Designing a minibinder against AmpD

The target is the bacterial 1,6-anhydro-N-acetylmuramyl-L-alanine amidase AmpD: MTTLKFLTLPEMFIRQSPHCDARPEGEAVSLLVIHNISLPAGQFASVPEQSHVDALFMGTLDTNADASFACLQGLRVSAHCVIWRDGRIFNYVPFSHRAWHAGVSQFAGRERCNDFSIGIELEGTDNLPYTEQQYQSLVALTYFIVQQHPAITPERIVGHCDIAPGRKTDPGIAFDWMRYRSAVREFFL

The starting binder has 93 residues: DPEFTDEDVEALEAHIRRYGRALRDGVATPQTADIAMDVIADFLEDARDSGQADRFEEALEFFVRSGLARYLDSLEPLVDGELAERLRRRARE

In silico complex, binder last:
């Protein structure tokens, strides 16, 4: 058996966001979507609990803190988790609940991906390499998720760019899909 | 999910106006613009599914007047064909 101790129950900091609701009745969770985020663009938090990304998902963002935040005033968005540059995982929305992360989206002919997906944000940009700690945390978190939601098969783990092509680009060219998918596929051996 | 109150309409109009101003004034980044667009599009998807997309026509016209017509192709599935055609005509004017 491969070393799965890290992968069975990753440490997650619970940050219960008000930006969530119930999934439609009887909806199985069957899609995992990988995103990136940084606020301001290209800037990373030294203290995640005090970051603008945390504030955005918690509904407490001071839109006067940066000029680029002006269009974010009053918006209600969230993801299930953020994985920060050092690999810490914040969990904002229970996986059984709907987070508001996908926007207009489609997967395998089905719209409204928020209804049946989990969204994970990697603190980062399209063009900057993600950290070793982020890959390790993402793999461990993915293992935990697929154990709880077995309808998420390897083919149903995608980027935001895959469910909103032409509109979204994340997790970007810097994300090593080959590395990540190779690690995930070992879960099914 | 199928019902928009007058407050919901006002909220979406305010979001669209803030988004349009931020882009016109050059203060939005691609990332903050994309976040705001995702929310606007989610509202429109709900409005389409409940038959209420026409309630947002004036706000969408402001969107077009703000120089955001390039996003119309991504919004077209969310509005009916007559509204989409009117918005495209306004974008060419």
């Amino acid at each position: 058996m491969t070393t799965l101790k890290f992968l069975t129950l990753p440490e997650m900091f619970i940050r219960q966001s008000p930006h969530c609701d119930a999934r439609p009745e009887g909806e199985a969770v069957s899609l995992l979507v990988i995103h990136n985020i940084s606020l301001p663009a290209g800037q990373f938090a030294s203290v995640p609990e005090q970051s603008h990304v945390d504030a955005l998902f918690m509904g407490t963002l001071d839109t006067n803190a940066d000029a680029s935040f002006a269009c974010l005033q009053g918006l209600r968005v969230s993801a299930h988790c953020v994985i920060w540059r050092d690999g810490r995982i914040f969990n904002y929305v229970p996986f059984s609940h709907r987070a508001w992360h996908a926007g207009v989206s489609q997967f395998a002919g089905r719209e409204r991906c928020n209804d049946f997906s989990i969204g994970i944000e990697l603190e980062g940009t399209d063009n900057l390499p993600y950290t070793e700690q982020q890959y390790q945390s993402l793999v461990a978190l993915t293992y935990f998720i697929v154990q709880q939601h077995p309808a998420i098969t390897p083919e149903r783990i995608v980027g935001h760019c895959d469910i909103a092509p032409g509109r979204k680009t994340d997790p970007g060219i810097a994300f090593d899909w080959m590395r990540y998918r190779s690690a995930v596929r070992e879960f099914f051996l | 999910d199928p019902e928009f109150t007058d407050e919901d309409v006002e909220a979406l109009e305010a979001h669209i106006r803030r988004y349009g101003r931020a882009l016109r004034d050059g203060v939005a980044t691609p990332q903050t613009a994309d976040i705001a667009m995702d929310v606007i599009a989610d509202f429109l998807e709900d409005a389409r599914d409940s038959g209420q997309a026409d309630r947002f026509e004036e706000a969408l016209e402001f969107f077009v007047r703000s120089g955001l017509a390039r996003y119309l192709d991504s919004l077209e599935p969310l509005v009916d064909g007559e509204l989409a055609e009117r918005l495209r005509r306004r974008a060419r004017e």

On one side of the site, target residues Ala67 to Val77 form a helix and loop that present nonpolar Cys71, Leu72 and Leu75, near the Ile37 to Ala41 segment. On the other, target Gly103 and Val104 lie among charged Glu111, Arg112, Arg167 and Lys168. The binder lays helix 2 across both, supported by helices 1 and 4.

All structures and outcomes here come from computational prediction, and none is measured. Each design is made from, and compared with, the best one so far, called the baseline.

What does H15L do? Binder His15, in helix 1, rests against target Gly74 and Leu75.

Result: The design is predicted to bind worse. Leucine only grazes target Gln73 and Leu75, suggesting that a branched side chain fits this loop less well than the flat histidine ring.

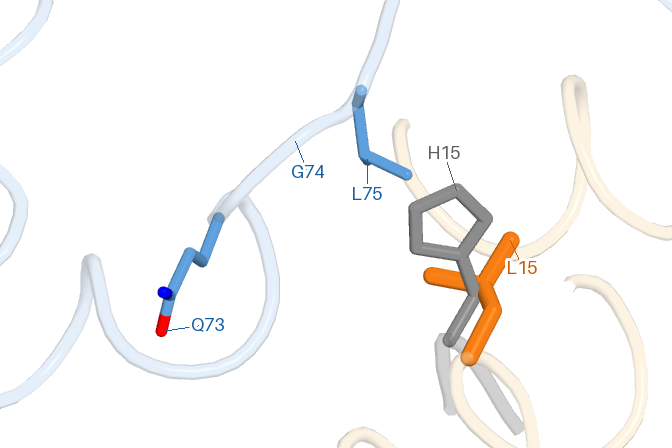
H15L is shown with the old side chain in gray, the new one in orange, and target Gln73, Gly74 and Leu75 in blue. In every panel, a dashed line is a polar contact in that particular model; the description keeps to bonds found in a majority of the models.

How does T29I/I35P/E45W fare? The binder's loop residue Thr29 touches target Ala41. In helix 2, Ile35 meets target Leu72 and Val77, while Glu45 contacts target Arg112 near Glu111.

Result: Predicted affinity is far lower. The binder shifts, and its Thr32 loses target Ser68. Ile29 now meets target Cys71, Pro35 meets target Leu72 and Leu75, and Trp45 meets target Val104, Glu111 and Arg112. Proline may distort helix 2, though its effect is not isolated.

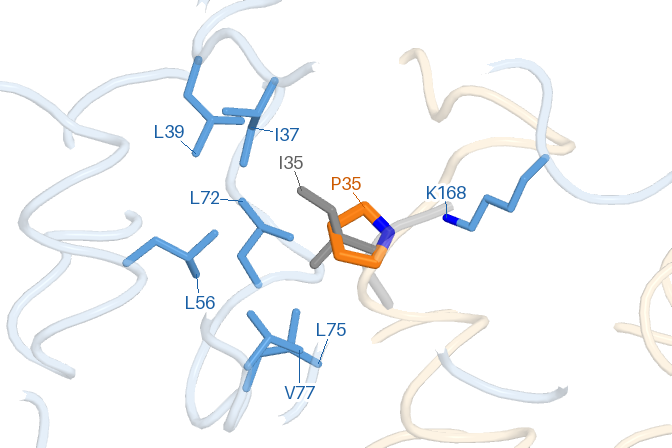
I35P is shown with target Leu72, Leu75, Val77 and nearby residues.

What happens with T32Y? Binder Thr32, in helix 2, hydrogen bonds to the backbone of target Ser68 and sits against that residue and Leu72.

Result: The design comes out behind in the prediction. Tyrosine also reaches target Leu39, Pro40 and Phe69, and the hydrogen bond moves to the backbone of target Ala41. Wider contact brings no benefit, perhaps because the ring is too bulky here.

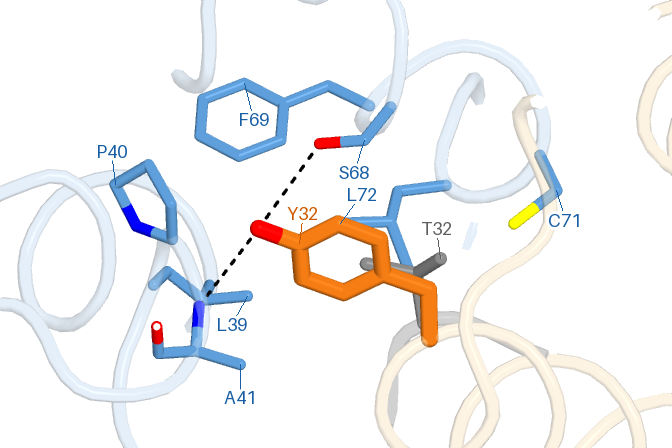
T32Y appears among target Leu39, Pro40, Ala41, Ser68, Phe69 and Leu72.

What follows from H15Q, which puts a flexible amide where the binder's histidine meets target Gly74 and Leu75?

Result: By the model, this design is less likely to bind. Glutamine hydrogen bonds to the backbones of target Cys71 and Gln73 and keeps Leu75, but loses Gly74. Leucine loses it too, so the ring's fit against that glycine probably matters.

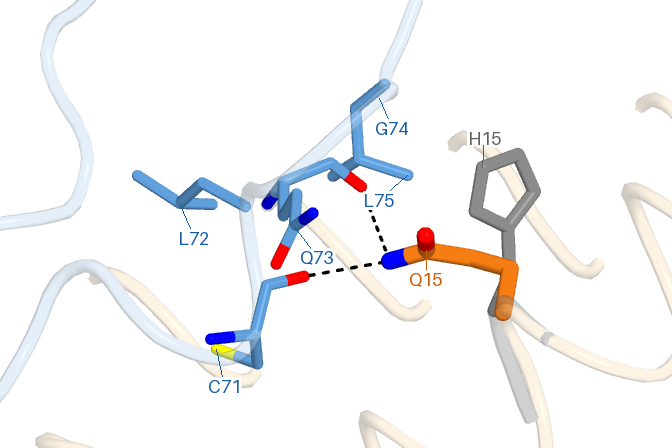
H15Q is drawn beside the target stretch from Cys71 to Leu75.

How does T32L/S74Q/L78R compare? Binder Thr32 bonds to target Ser68. In helix 4, Ser74 grazes target Arg167 and Leu78 lies against target Val104.

Result: It is predicted to bind far worse, with no reliable placement from which to read contacts. Leucine lacks threonine's hydroxyl, and arginine brings charge to a nonpolar contact. Either could hurt, but the three effects cannot be separated.

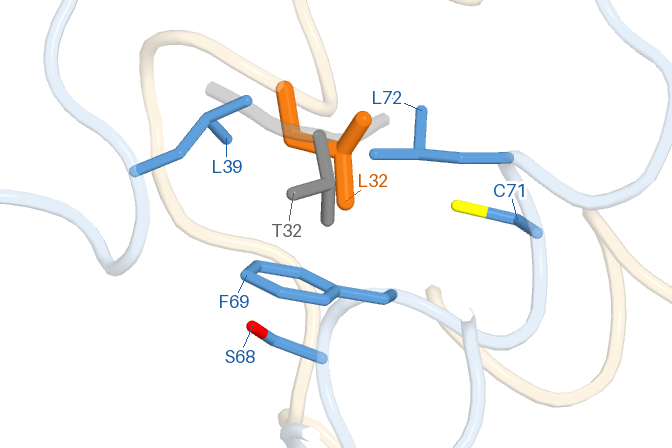
T32L is laid onto the baseline's pose near target Ser68, Phe69 and Leu72.

What does Q31R/D34P/D38E do in helix 2? Binder Gln31 touches target Ala41, and Asp34 skims target Arg167 and Lys168. Binder Asp38 forms salt bridges with that basic pair and contacts target Gly103.

Result: The design falls far behind in the prediction, and its position on the target is uncertain. Proline could disrupt the helix, or the longer glutamate could misalign the salt bridges, but neither is tested alone.

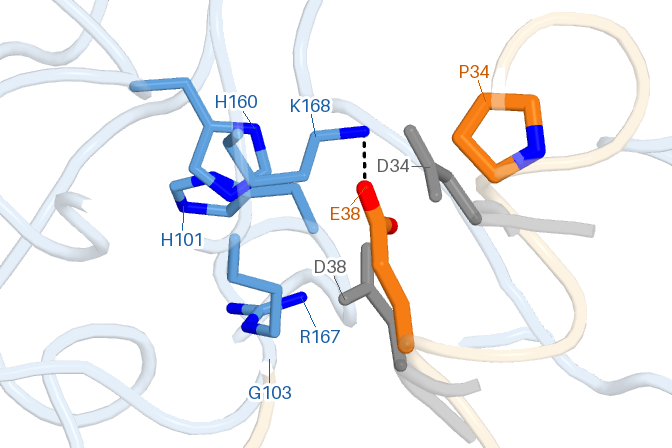
D38E and D34P are shown with target His101, Gly103, His160, Arg167 and Lys168.

What is the effect of I35N? Binder Ile35 nestles against target Leu72 and Val77.

Result: Predicted affinity is lower. Asparagine contacts target Cys71 and Leu72, and the binder shifts, taking its His15 off target Gly74 and Leu75. A polar amide probably seats helix 2 poorly on this hydrophobic patch.

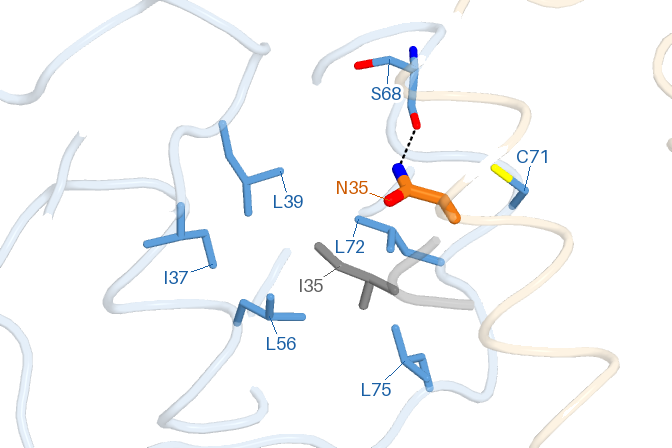
I35N appears with target Cys71, Leu72, Leu75 and their neighbors.

How does A33R/D34L/I35V fare? In helix 2, Ala33 lightly touches target Cys71, Asp34 skims target Arg167 and Lys168, and Ile35 meets target Leu72 and Val77.

Result: The model finds this design far less likely to bind and cannot place it with confidence. Added bulk at 33, lost negative charge at 34 and a shorter side chain at 35 might each contribute.

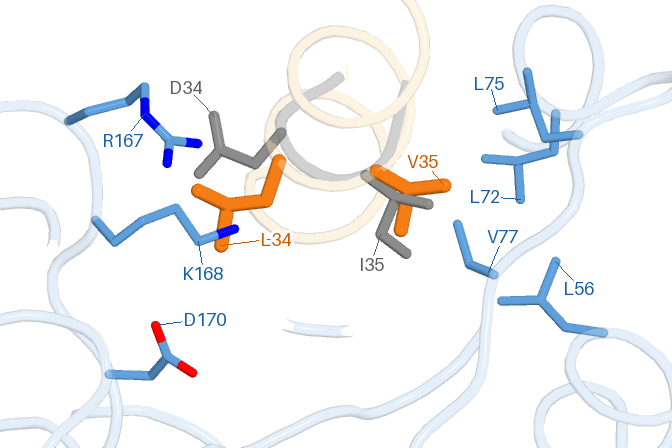
I35V and D34L are laid onto the baseline's pose near target Leu72, Val77, Arg167 and Lys168.

What happens when T32W replaces the binder threonine that lies against target Ser68 and Leu72?

Result: The design is predicted to bind worse. Tryptophan keeps the hydrogen bond to target Ser68 and adds Phe69 and Cys71, but binder Ala36 loses its own contact with Cys71. As with tyrosine, crowding is a plausible cause.

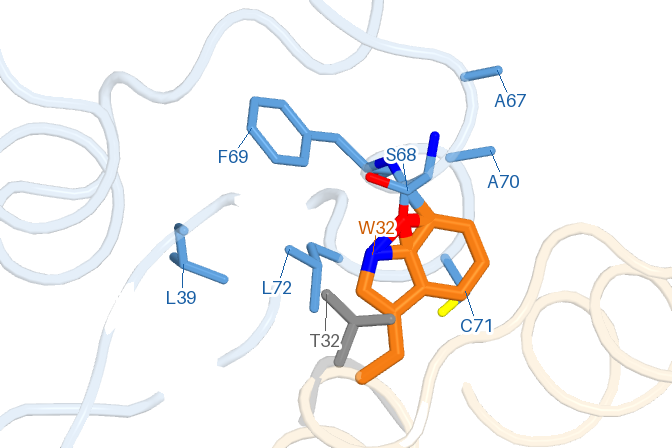
T32W is drawn with target Leu39 and the stretch from Ala67 to Leu72.

What does R18N do? Binder Arg18, in helix 1, lies along target Gln73 and hydrogen bonds to its backbone.

Result: Predicted affinity is far higher, and R18N enters the baseline. Asparagine only brushes target Ala70, Cys71 and Gln73. Elsewhere, binder Asp42 gains a hydrogen bond to the backbone of target Val104, and binder Arg48 is no longer close to the like charge of target Arg112. The binder may settle better overall, but the local contacts do not explain the gain.

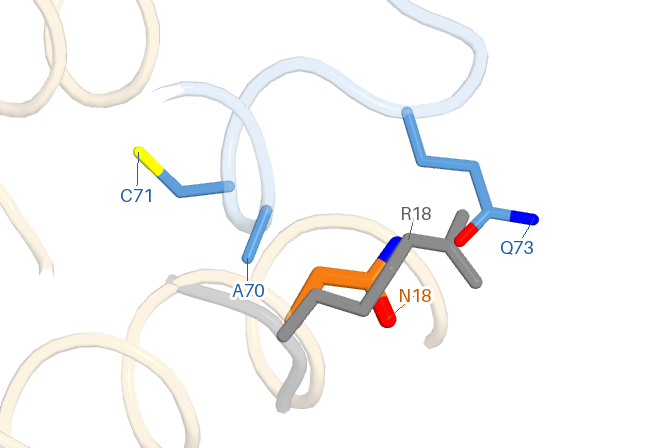
R18N is shown beside target Ala70, Cys71 and Gln73.

How does E45Q compare with this baseline? Binder Glu45 touches target Val104 and Arg112, close to the negative charge of target Glu111.

Result: Predicted affinity is about the same, so the mutation is not kept. Glutamine preserves both contacts and removes the pairing of like charges, which apparently costs little.

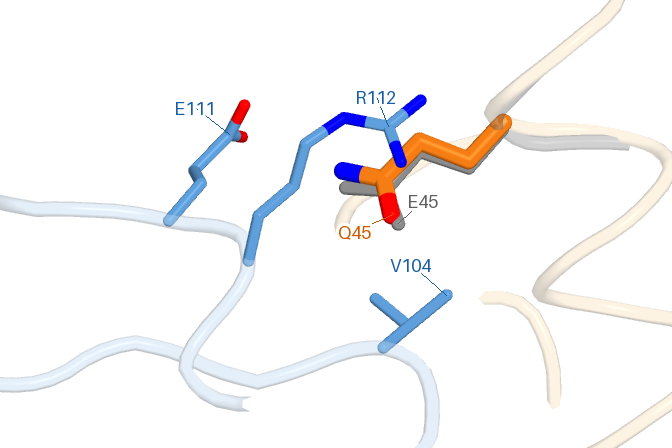
E45Q appears with target Val104, Glu111 and Arg112.

What follows from Y19L? Binder Tyr19, in helix 1, makes only glancing contact with target Cys71.

Result: The design comes out ahead in the prediction, and Y19L joins R18N in the baseline. Leucine sits against target Cys71, probably fitting that small nonpolar surface better than the larger ring. Binder Gln31 also gains a hydrogen bond to the backbone of target Ser38, and binder Ser74 meets target Arg167.

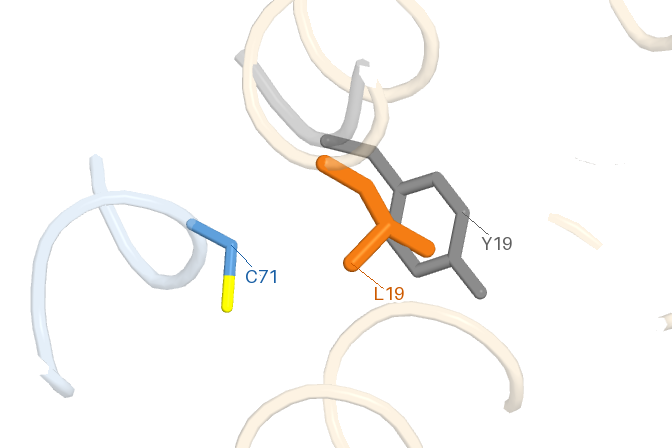
Y19L is drawn next to target Cys71.

What does E45Q do with Leu19 in place? Binder Glu45 has the same target neighbors as before, and here forms a salt bridge with Arg112.

Result: The prediction is essentially level, and the baseline stays. Glutamine still touches target Val104 and Arg112 and trades the salt bridge for a hydrogen bond to target Glu111, plausibly an even exchange.

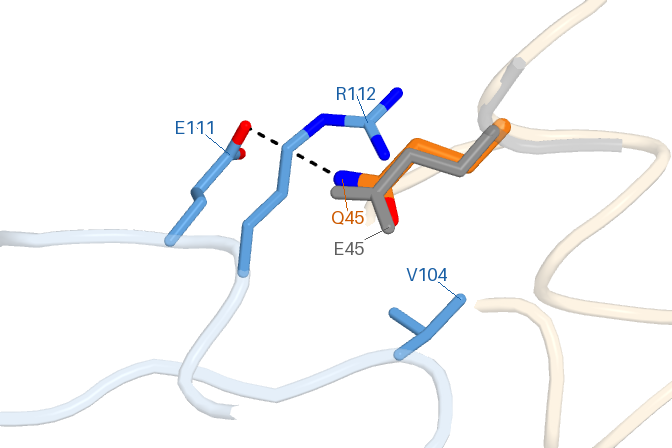
E45Q is shown among target Val104, Glu111 and Arg112.

What is the effect of T29S? Binder Thr29, in the loop before helix 2, now just brushes target Ser68.

Result: The design is predicted to bind about as well and is not carried forward. Serine makes the same faint contact, suggesting that threonine's methyl group contributes little.

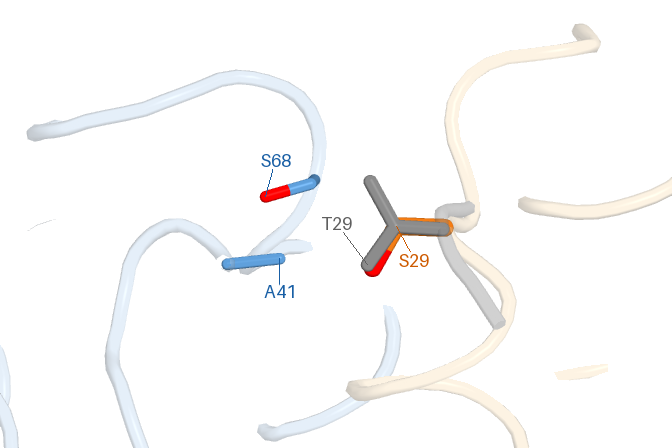
T29S appears near target Ala41 and Ser68.

How does N18L fare? Binder Asn18 has only marginal contact with target Ala70, Cys71 and Gln73.

Result: Predicted affinity hardly changes, and Asn18 stays. Leucine leans on target Gln73. Since a nonpolar residue of similar size does as well, the amide itself is probably not the source of the R18N gain.

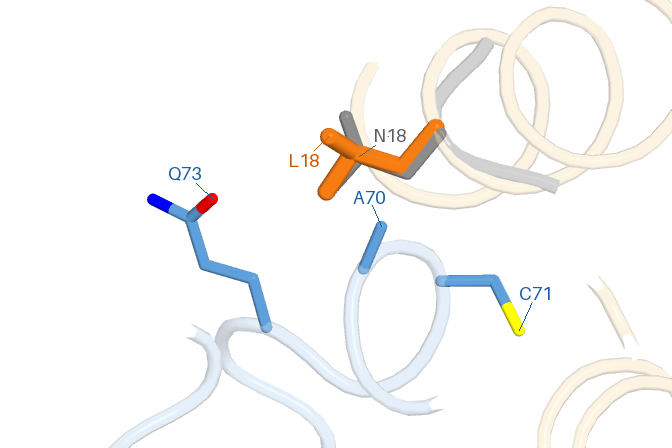
N18L is drawn with target Ala70, Cys71 and Gln73.

What happens with D42E? Binder Asp42, in helix 2, touches target Gly103 and hydrogen bonds to the backbone of target Val104.

Result: By the model, the design is about as likely to bind, and Asp42 remains. Glutamate only skims target Gly103, Val104, Arg112 and Asn114, so the hydrogen bond seems dispensable.

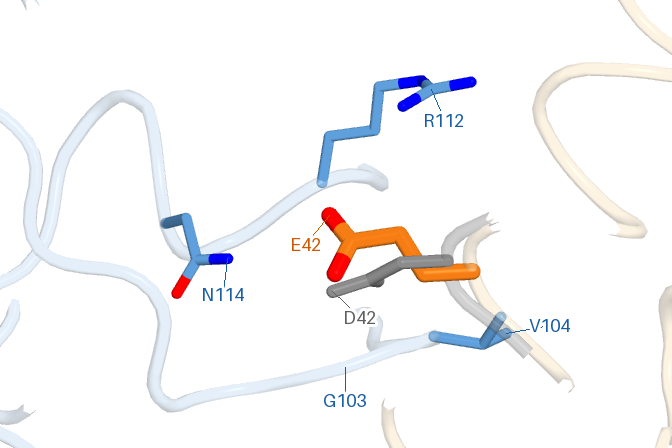
D42E is shown with target Gly103, Val104, Arg112 and Asn114.

What does Q31M/A41L/E45Q do along helix 2? Binder Gln31 hydrogen bonds to target Ser38, binder Ala41 touches target Val104, and binder Glu45 pairs with target Arg112 near Glu111.

Result: The design is predicted to bind better, and all three mutations enter the baseline. Met31 lies against target Ile37 and Ala41, Leu41 spans target Val104 and Arg167, and Gln45 keeps target Val104 and Arg112. Binder Ile35 also picks up target Ile37 and Val77. Because E45Q alone is neutral, added nonpolar contact from position 31, 41 or both is the likely cause.

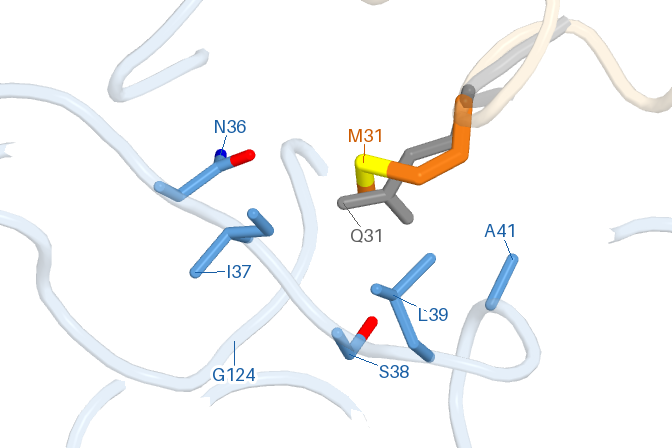
Q31M appears with target Ile37, Ser38, Ala41 and nearby residues.

How does N18R/T32A/L75I compare? Binder Asn18 brushes target Ala70, Cys71 and Gln73, and binder Thr32 meets target Ser68 and Leu72. The binder's own Leu75, in helix 4, has no consistent target contact.

Result: Predicted affinity is about the same, and the baseline stands. Arg18 regains its hydrogen bond to target Gln73, while Ala32 keeps target Leu72 but loses Ser68. The contacts do not explain why arginine's return shows no net cost. Its effect may depend on the surrounding sequence, or the other mutations may offset it.

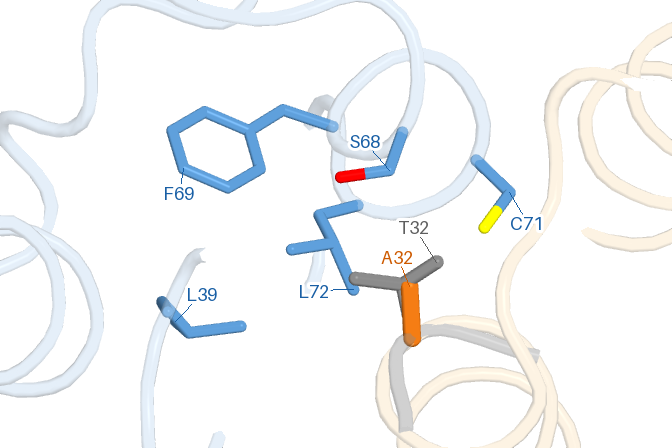
T32A is drawn with target Leu39, Ser68, Phe69, Cys71 and Leu72.

The best design overall carries R18N/Y19L/Q31M/A41L/E45Q. It is predicted to bind far better than the start, with a confidently modelled interface.

Its sequence is: DPEFTDEDVEALEAHIRNLGRALRDGVATPMTADIAMDVILDFLQDARDSGQADRFEEALEFFVRSGLARYLDSLEPLVDGELAERLRRRARE

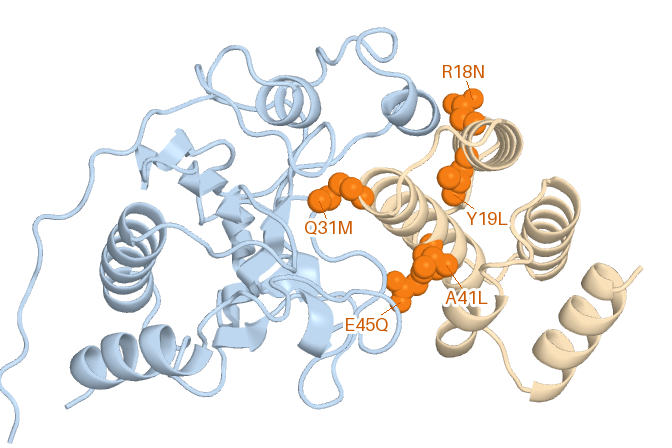
The final complex shows the target in pale blue and the binder in pale orange, with side chains that differ from the start as orange spheres.

Against this target, the predictions favor a nonpolar binder face over Cys71, Leu72, Leu75 and Val77. The binder supplies it with Leu19, Ala22, Ile35, Ala36 and Val39, bordered by the His15 ring on target Gly74 and Leu75. Single mutations support histidine at 15, leucine at 19 and a hydrophobic residue at 35. Binder Met31 and Leu41 extend the nonpolar contact toward target Ile37 and Val104, though their support comes from a combined change. Position 32 appears to suit a small residue such as threonine. At 18, asparagine and leucine do about equally well, and the advantage over arginine may depend on context.

On the charged side, the favored design pairs binder Asp38 with target Arg167 and Lys168, binder Asp46 and Asp49 with target Arg112, and binder Arg48 with target Glu111, although none of these pairs is tested alone. Binder positions 29, 42 and 45 tolerate conservative swaps. The predictions argue against large aromatic rings at 32, a polar amide at 35 and loss of the ring at 15. Proline in helix 2 also looks worth avoiding, though it appears only alongside other mutations.